# A nanobody against an EfeO-type cupredoxin-like protein

The target is the EfeO-type cupredoxin-like domain-containing protein of Ephemeroptericola cinctiostellae.

Target sequence: MTDSKNFHMNKMKMVAITLWSGMFLFASEVHAEDLSINITIKDHRFYPSVSKVPAGVAFKIVFINTDKTSEDPASESMCFEKTVAGGSRQVIQIDPLQVGSYNFFGQFSRDTAQGTIIAE

Starting nanobody, numbered sequentially along the chain: QVQLVESGGGLVQAGGSLRLSCTASGRTSSIFLMAWFRQAPGKERDRVSAIFRSSGNTWYHDSVKGRFTISRDNAKNTVYLQMNSLKPEDTAVYYCAAKGSDDSSGGRNFKYWGQGTQVTVSS

Computed backbone of the complex, before any changes:
Amino acid sequence: MTDSKNFHMNKMKMVAITLWSGMFLFASEVHAEDLSINITIKDHRFYPSVSKVPAGVAFKIVFINTDKTSEDPASESMCFEKTVAGGSRQVIQIDPLQVGSYNFFGQFSRDTAQGTIIAE
Amino acid sequence: QVQLVESGGGLVQAGGSLRLSCTASGRTSSIFLMAWFRQAPGKERDRVSAIFRSSGNTWYHDSVKGRFTISRDNAKNTVYLQMNSLKPEDTAVYYCAAKGSDDSSGGRNFKYWGQGTQVTVSS
């Protein structure tokens, strides 16, 4: 709870809880545990197409594109859009969600690339 | 690098209408999403509506669906919020916010914010 208050102020200024360090970086700071989900883009579809996350907890989505063509995961309700080149991956940080169902789609494959995050 | 300026707030009686405007300037070509938020006294800031630049897809909070309409004039880098059938519960400071390609995060934490415009709905 302190972190969300201080994140609001600290995206403008950081409050040192003694936790901060990139997971893969060399800093001496510590970090809070990160929740991450992997979503594969294959054959112009998302796998899995439905993912569950705890409500009120920030998380990351790792989009892993195994198609040769680019895809553009986007969500109105989660307020993101990020192009993922063919054969590459991208990480999107998602702020805590209230309980509910949140759709996302591939902007280049709207008919097939459909997915849902359920926050519960 | 992006500045947002809101206008159109004011005092209105319940059942009335207001139209808010927000004009973006600066590095506006990178903006992919613009949104309206509001914050009532003693409440957290909530997203009211959003519109994607390229698709034009929109999102609305359930409390405003059917009453509020977001729209965008891409040539003017401006978004509008048409607020109809206003209720006292709509009283808040309304903020324009934007996300660009330099902000891949999802959720309520937008990188660019306006200063806000007061909307007061009297009963």

All structures and binding effects described here are computed predictions, not measurements.

## The CDR3 and CDR2 loops

The first mutant changes S to Y at position 104, in the nanobody's CDR3. The starting design cannot be placed reliably on the target, so the serine has no known partners. The bottom line is that predicted binding is about the same. The mutant is no easier to place, and the start remains the working design.

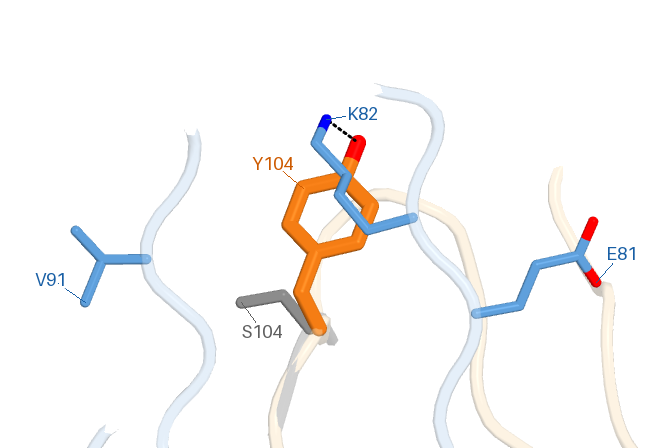
S to Y at position 104 near target E81, K82 and V91, with the old side chain gray, the new one orange and target residues blue. The close-ups each come from a single predicted structure, whose polar contacts are dashed; the text goes by what most predictions agree on, which may be fewer bonds.

The next mutant alters CDR2: S to R at position 54 and S to G at position 55. Neither serine has an established contact. Binding-wise, this variant is predicted to be improved, and it becomes the working design. A defined complex emerges, with R54 forming salt bridges to target D72 and E81 while G55 grazes target R110. Charge pairing plausibly anchors the loop, although glycine's flexibility may also contribute.

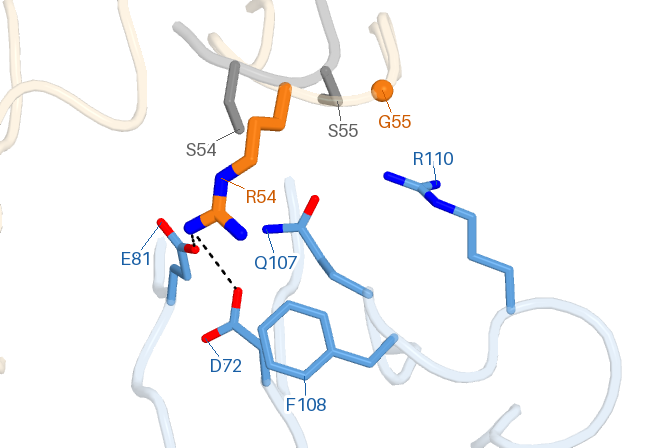
S to R at position 54 and S to G at position 55, with target D72, E81 and R110.

T to M at position 58 replaces a residue that only brushes target E76. With this mutation, binding holds roughly steady in the model. Methionine makes the same marginal contact, suggesting a peripheral position, and the threonine stays.

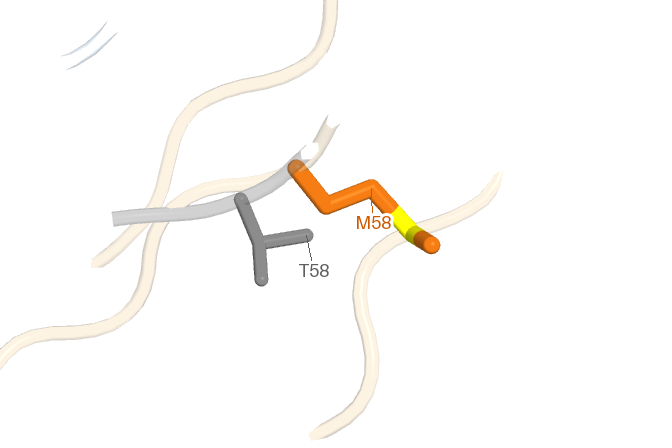
T to M at position 58, with no target residue close enough to draw.

## Side chains near target residues 78 to 81

One mutant combines R to L at position 54 with G to F at position 107. The arginine pairs with target D72 and E81, and the glycine shares a backbone hydrogen bond with target M78. The bottom line is much poorer predicted binding, with no dependable docking. Leucine cannot pair with acids, and phenylalanine may crowd a close backbone approach; either could be responsible.

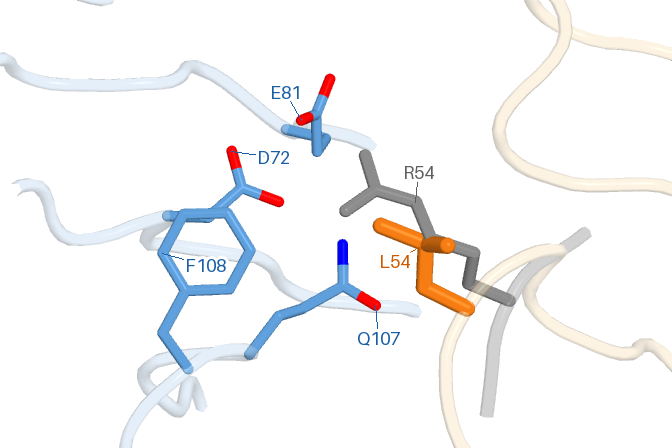
R to L at position 54, with target D72, E81, Q107 and F108.

G to F at position 107 appears again, now with F to Y at position 32 in CDR1. Nanobody F32 rests against target F80 and E81. Binding-wise, the variant is predicted to be severely impaired, and its placement is uncertain. The shared mutation casts suspicion on bulk at position 107, without clearing the tyrosine.

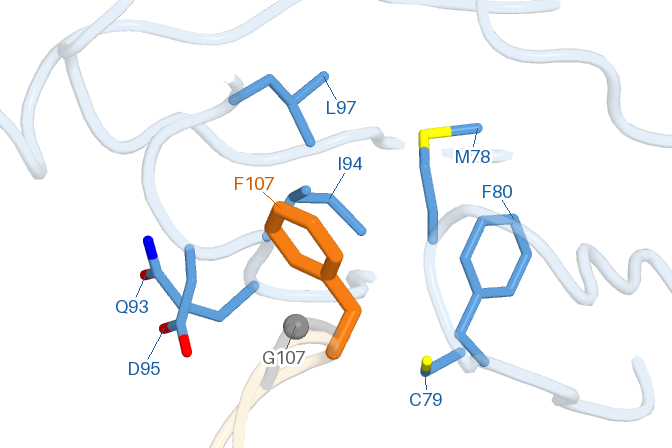
G to F at position 107, overlaid on the working design's pose, with target M78, C79 and F80.

F to M at position 32, made alone, swaps the ring lying against target F80 and E81 for a flexible chain. Modelled binding drops, and the complex is no longer well defined. Hydrophobic character alone is apparently insufficient here.

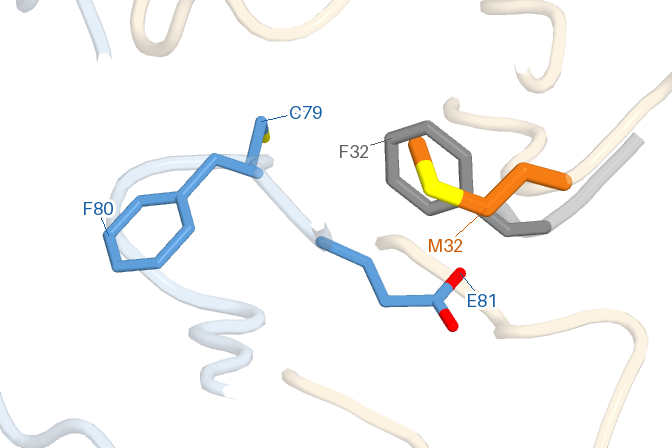
F to M at position 32, with target C79, F80 and E81.

In CDR3, K to D at position 99 accompanies G to Y at position 106. The lysine lies against target C79 and hydrogen-bonds to its backbone, while the glycine makes backbone hydrogen bonds with target Q93 and D95. The bottom line is far poorer predicted binding, without a credible pose. Aspartate cannot replace lysine as a hydrogen-bond donor, and tyrosine may obstruct backbone pairing, but their effects are not separated.

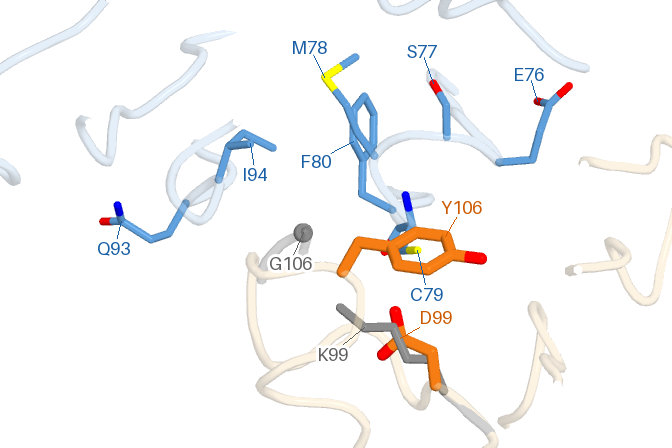
K to D at position 99 and G to Y at position 106, overlaid on the working design's pose, with target C79, F80 and Q93.

F to V at position 32 replaces the ring beside target F80 and E81 with a short, branched group. Binding-wise, the variant is predicted to be improved, and it becomes the working design. Valine keeps only the contact with target E81, but its neighbours adjust. Nanobody F52 trades target F105 for E81, R54 reaches target F108, and S101 gains a hydrogen bond, involving backbone, with target K82. A compact side chain may let the loops settle in a way that the longer methionine does not.

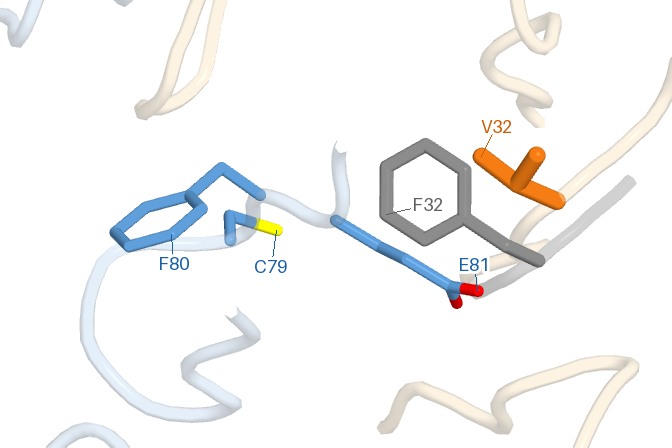
F to V at position 32, with target C79, F80 and E81.

## CDR2 and its neighbouring loops

R to S at position 54 comes with D to Y at position 102. The arginine engages target D72, E81 and F108, whereas the aspartate just skims target K82. Binding falls sharply in the model, and no reliable complex forms. Serine has neither the charge nor the reach for the salt bridges, a likely cause, although the tyrosine may add to the loss.

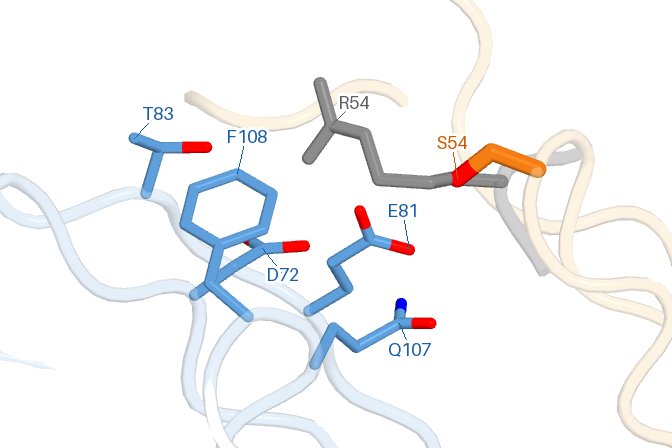
R to S at position 54, overlaid on the working design's pose, with target D72, E81 and F108.

D to Y at position 102 is next paired with F to Y at position 52. Nanobody F52 nestles against target A74, S75, E76 and E81. The bottom line is much poorer predicted binding, again with uncertain placement. An added hydroxyl may fit badly at position 52, but the recurring tyrosine at 102 is equally suspect.

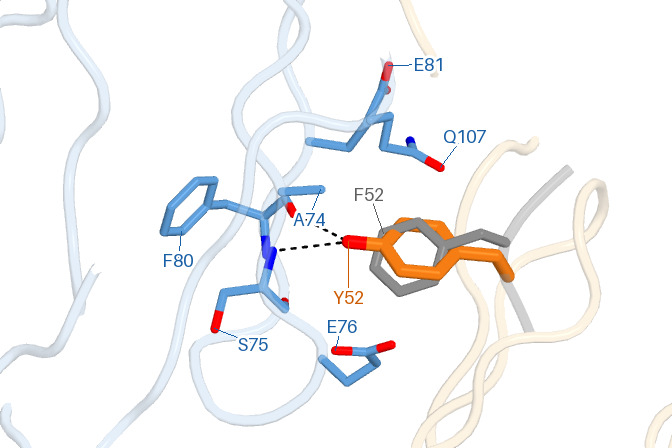
F to Y at position 52, with target A74, S75, E76 and E81.

Another mutant takes F to W at position 52 and R to Q at position 54, altering both that ring and the arginine paired with target D72 and E81. Binding-wise, it is predicted to be greatly impaired. W52 touches only target E76, and Q54 only target Q107. Neutral glutamine forfeits the salt bridges, and the larger ring may also be hard to accommodate.

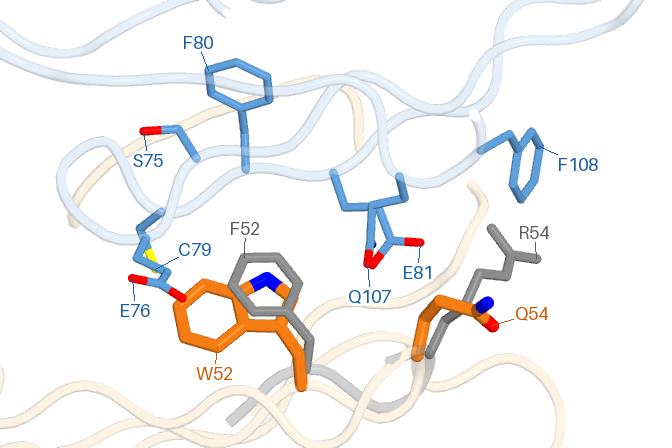
F to W at position 52 and R to Q at position 54, with target E76, E81 and Q107.

F to L at position 52 is then combined with N to R at position 57. The phenylalanine covers target A74 to E76 and E81; the asparagine leans on target E76 and hydrogen-bonds to it and to target R110. Modelled binding rises greatly, making this the working design. L52 and R57 both lie against target E76 and F105. Hydrogen bonds involving backbone also appear between R54 and target Q107, and between D102 and target K82. Better packing probably outweighs the asparagine's lost bonds, though neither mutation can be credited alone. Despite its charge, R57 shows no salt bridge.

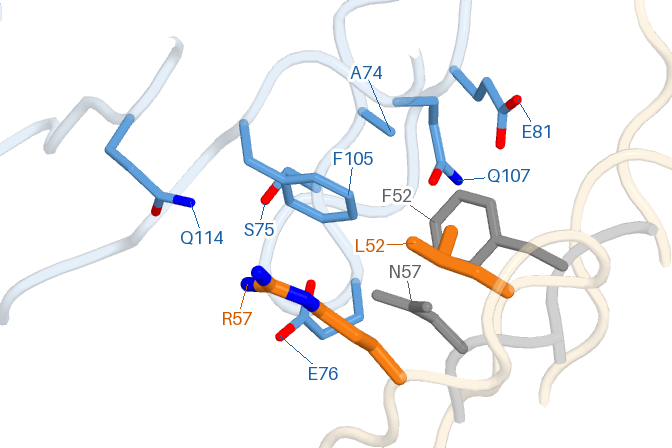
F to L at position 52 and N to R at position 57, with target E76, F105 and Q107.

R to Y at position 57 and K to R at position 99 change the arginine beside target E76 and F105 and the lysine bonded to the backbone of target C79. The bottom line is far poorer predicted binding, with no trustworthy pose. A rigid ring may not follow arginine's path, or position 99 may need lysine's slimmer tip as well as its charge.

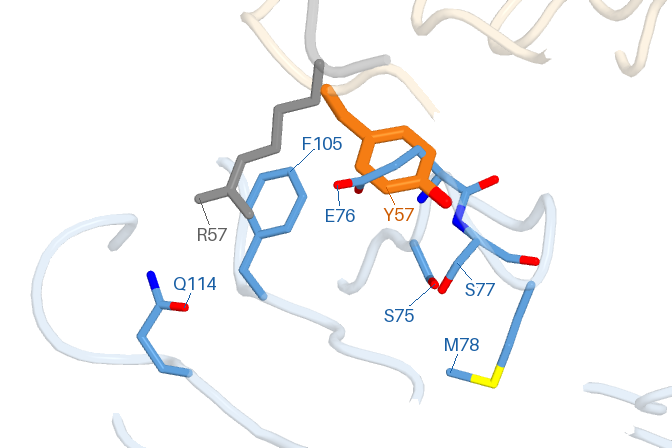
R to Y at position 57, overlaid on the working design's pose, with target E76 and F105.

V to I at position 32 joins L to D at position 52. The valine contacts target E81, and the leucine target E76 and F105. Binding-wise, this variant is predicted to be severely impaired, and it cannot be docked with confidence. Putting a carboxylate beside a glutamate and an aromatic ring is the likelier problem, but isoleucine's extra bulk could matter too.

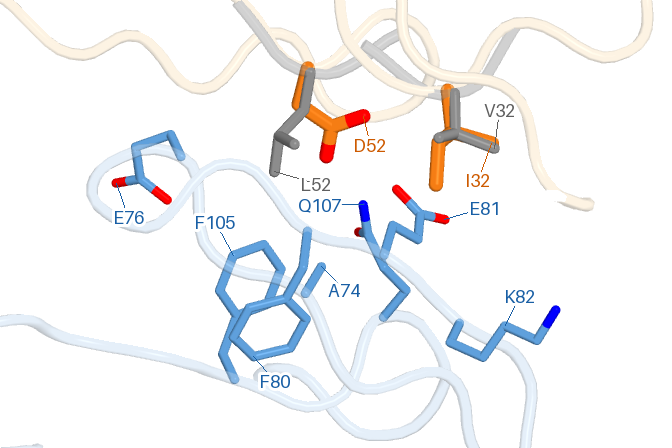
V to I at position 32 and L to D at position 52, overlaid on the working design's pose, with target E76, E81 and F105.

## Small side chains and polar contacts

A to P at position 50 alters a CDR2 residue that only grazes target E76 and C79. Modelled binding drops. Proline presses more closely on both, L52 reaches target A74, and R54 and G55 gain hydrogen bonds with target R110. However, R57 leaves target E76 and F105, and R54 loses its bond to target Q107. Proline's constrained backbone probably shifts the loop, costing more than the new contacts return.

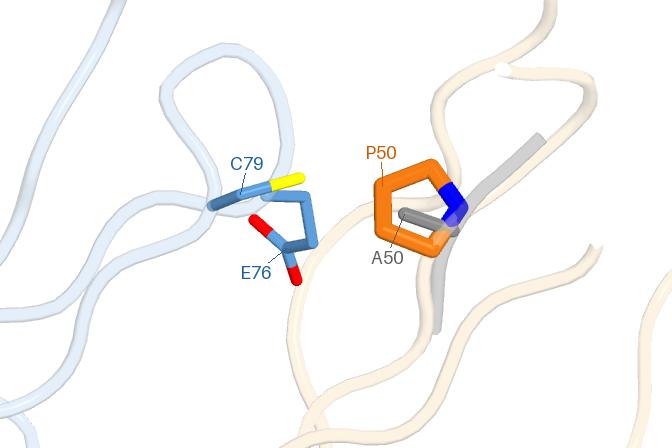
A to P at position 50, with target E76 and C79.

G to A at position 106 adds a methyl group where the nanobody's backbone pairs with target Q93 and D95. The bottom line is much poorer predicted binding. Alanine touches target F80 and I94 and keeps the bond to Q93, but not to D95. Nanobody L33 also loses target F80, while R54 and K99 lose their hydrogen bonds to target Q107 and C79. Even a methyl group seems to displace the loop, consistent with the earlier tyrosine result.

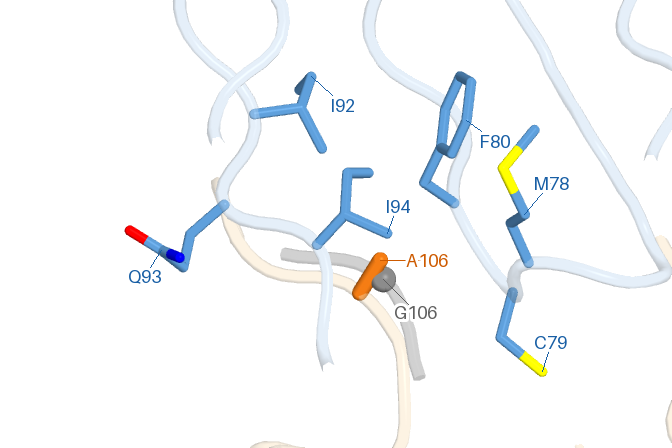
G to A at position 106, with target F80, Q93 and I94.

D to Y at position 103 replaces an aspartate in slight contact with target E81 and K82. Binding-wise, the variant is predicted to be greatly impaired. Tyrosine merely skims target E81. Elsewhere, R54 switches its hydrogen bond from target Q107 to R110, L33 loses target F80, and S101 loses its bond to target K82. The local contacts do not explain so large an effect; the aspartate may help shape CDR3.

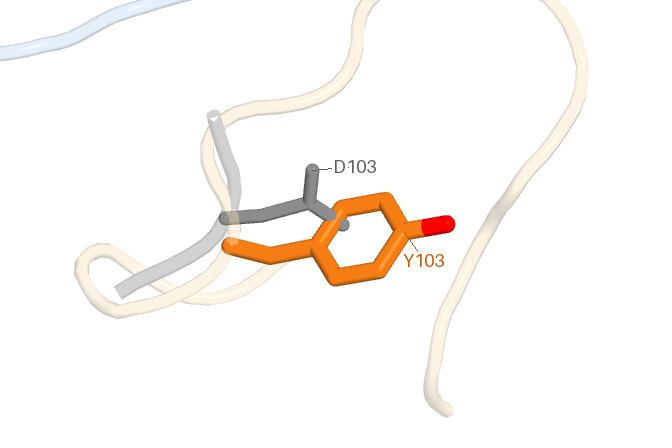
D to Y at position 103, with no target residue close enough to draw.

R to K at position 54 comes with T to S at position 58. The arginine engages target D72, E81, Q107 and F108, while the threonine brushes target E76. Binding drops in the model. Lysine keeps the salt bridge to target E81 and rests against Q107, but loses D72, F108 and the hydrogen bond to Q107. Nanobody L52 gains target A74, while L33 and D102 lose target F80 and K82, respectively. Serine makes the same faint contact as threonine, so the likelier cause is that lysine cannot span both acids as arginine's broad guanidinium group does.

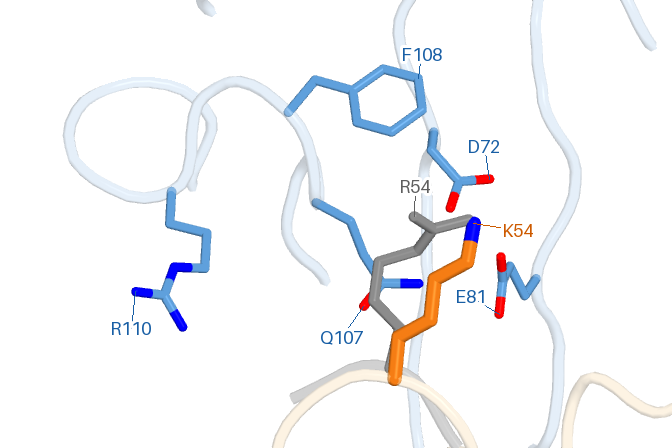
R to K at position 54, with target D72, E81, Q107 and F108.

## The assembled interface

The best design carries V32, L52, R54, G55 and R57. Its predicted binding is far better than that of the start, and its modelled interface is well defined.

Final sequence: QVQLVESGGGLVQAGGSLRLSCTASGRTSSIVLMAWFRQAPGKERDRVSAILRRGGRTWYHDSVKGRFTISRDNAKNTVYLQMNSLKPEDTAVYYCAAKGSDDSSGGRNFKYWGQGTQVTVSS

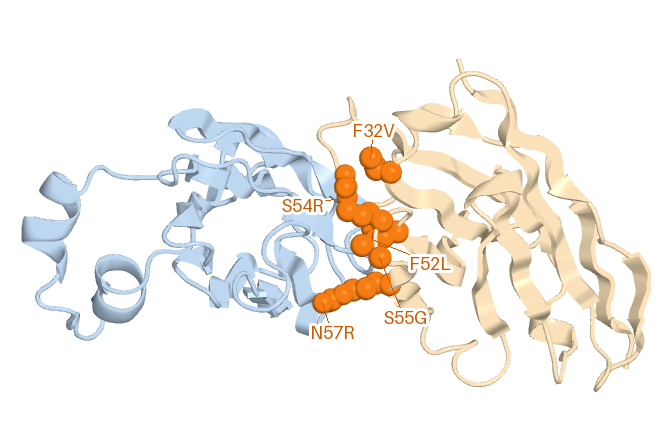
The final complex, with the target pale blue, the nanobody pale orange and side chains that differ from the start as orange spheres.

The predictions favor arginine at nanobody position 54, bridging target D72 and E81, and a compact valine at 32 beside target E81. Leucine at 52 and arginine at 57 are favored as a pair against target E76 and F105.

In CDR3, they favor glycine at 106 and probably 107, where the backbone bonds to target Q93, D95 and M78, along with lysine at 99 for the backbone of target C79. Nanobody S101, D102 and S104 hydrogen-bond with target K82. Nanobody L33, R47, W59 and F110 cover target residues 76 to 80, and nanobody R108 bonds with target D95, although these positions are untested.

The clearest things to avoid are even a small side chain at 106, proline at 50, methionine at 32 and tyrosine at 103. Replacing R54 or K99, or placing aspartate at 52, tyrosine at 102 or phenylalanine at 107, also looks unfavorable, though that evidence comes only from paired mutations.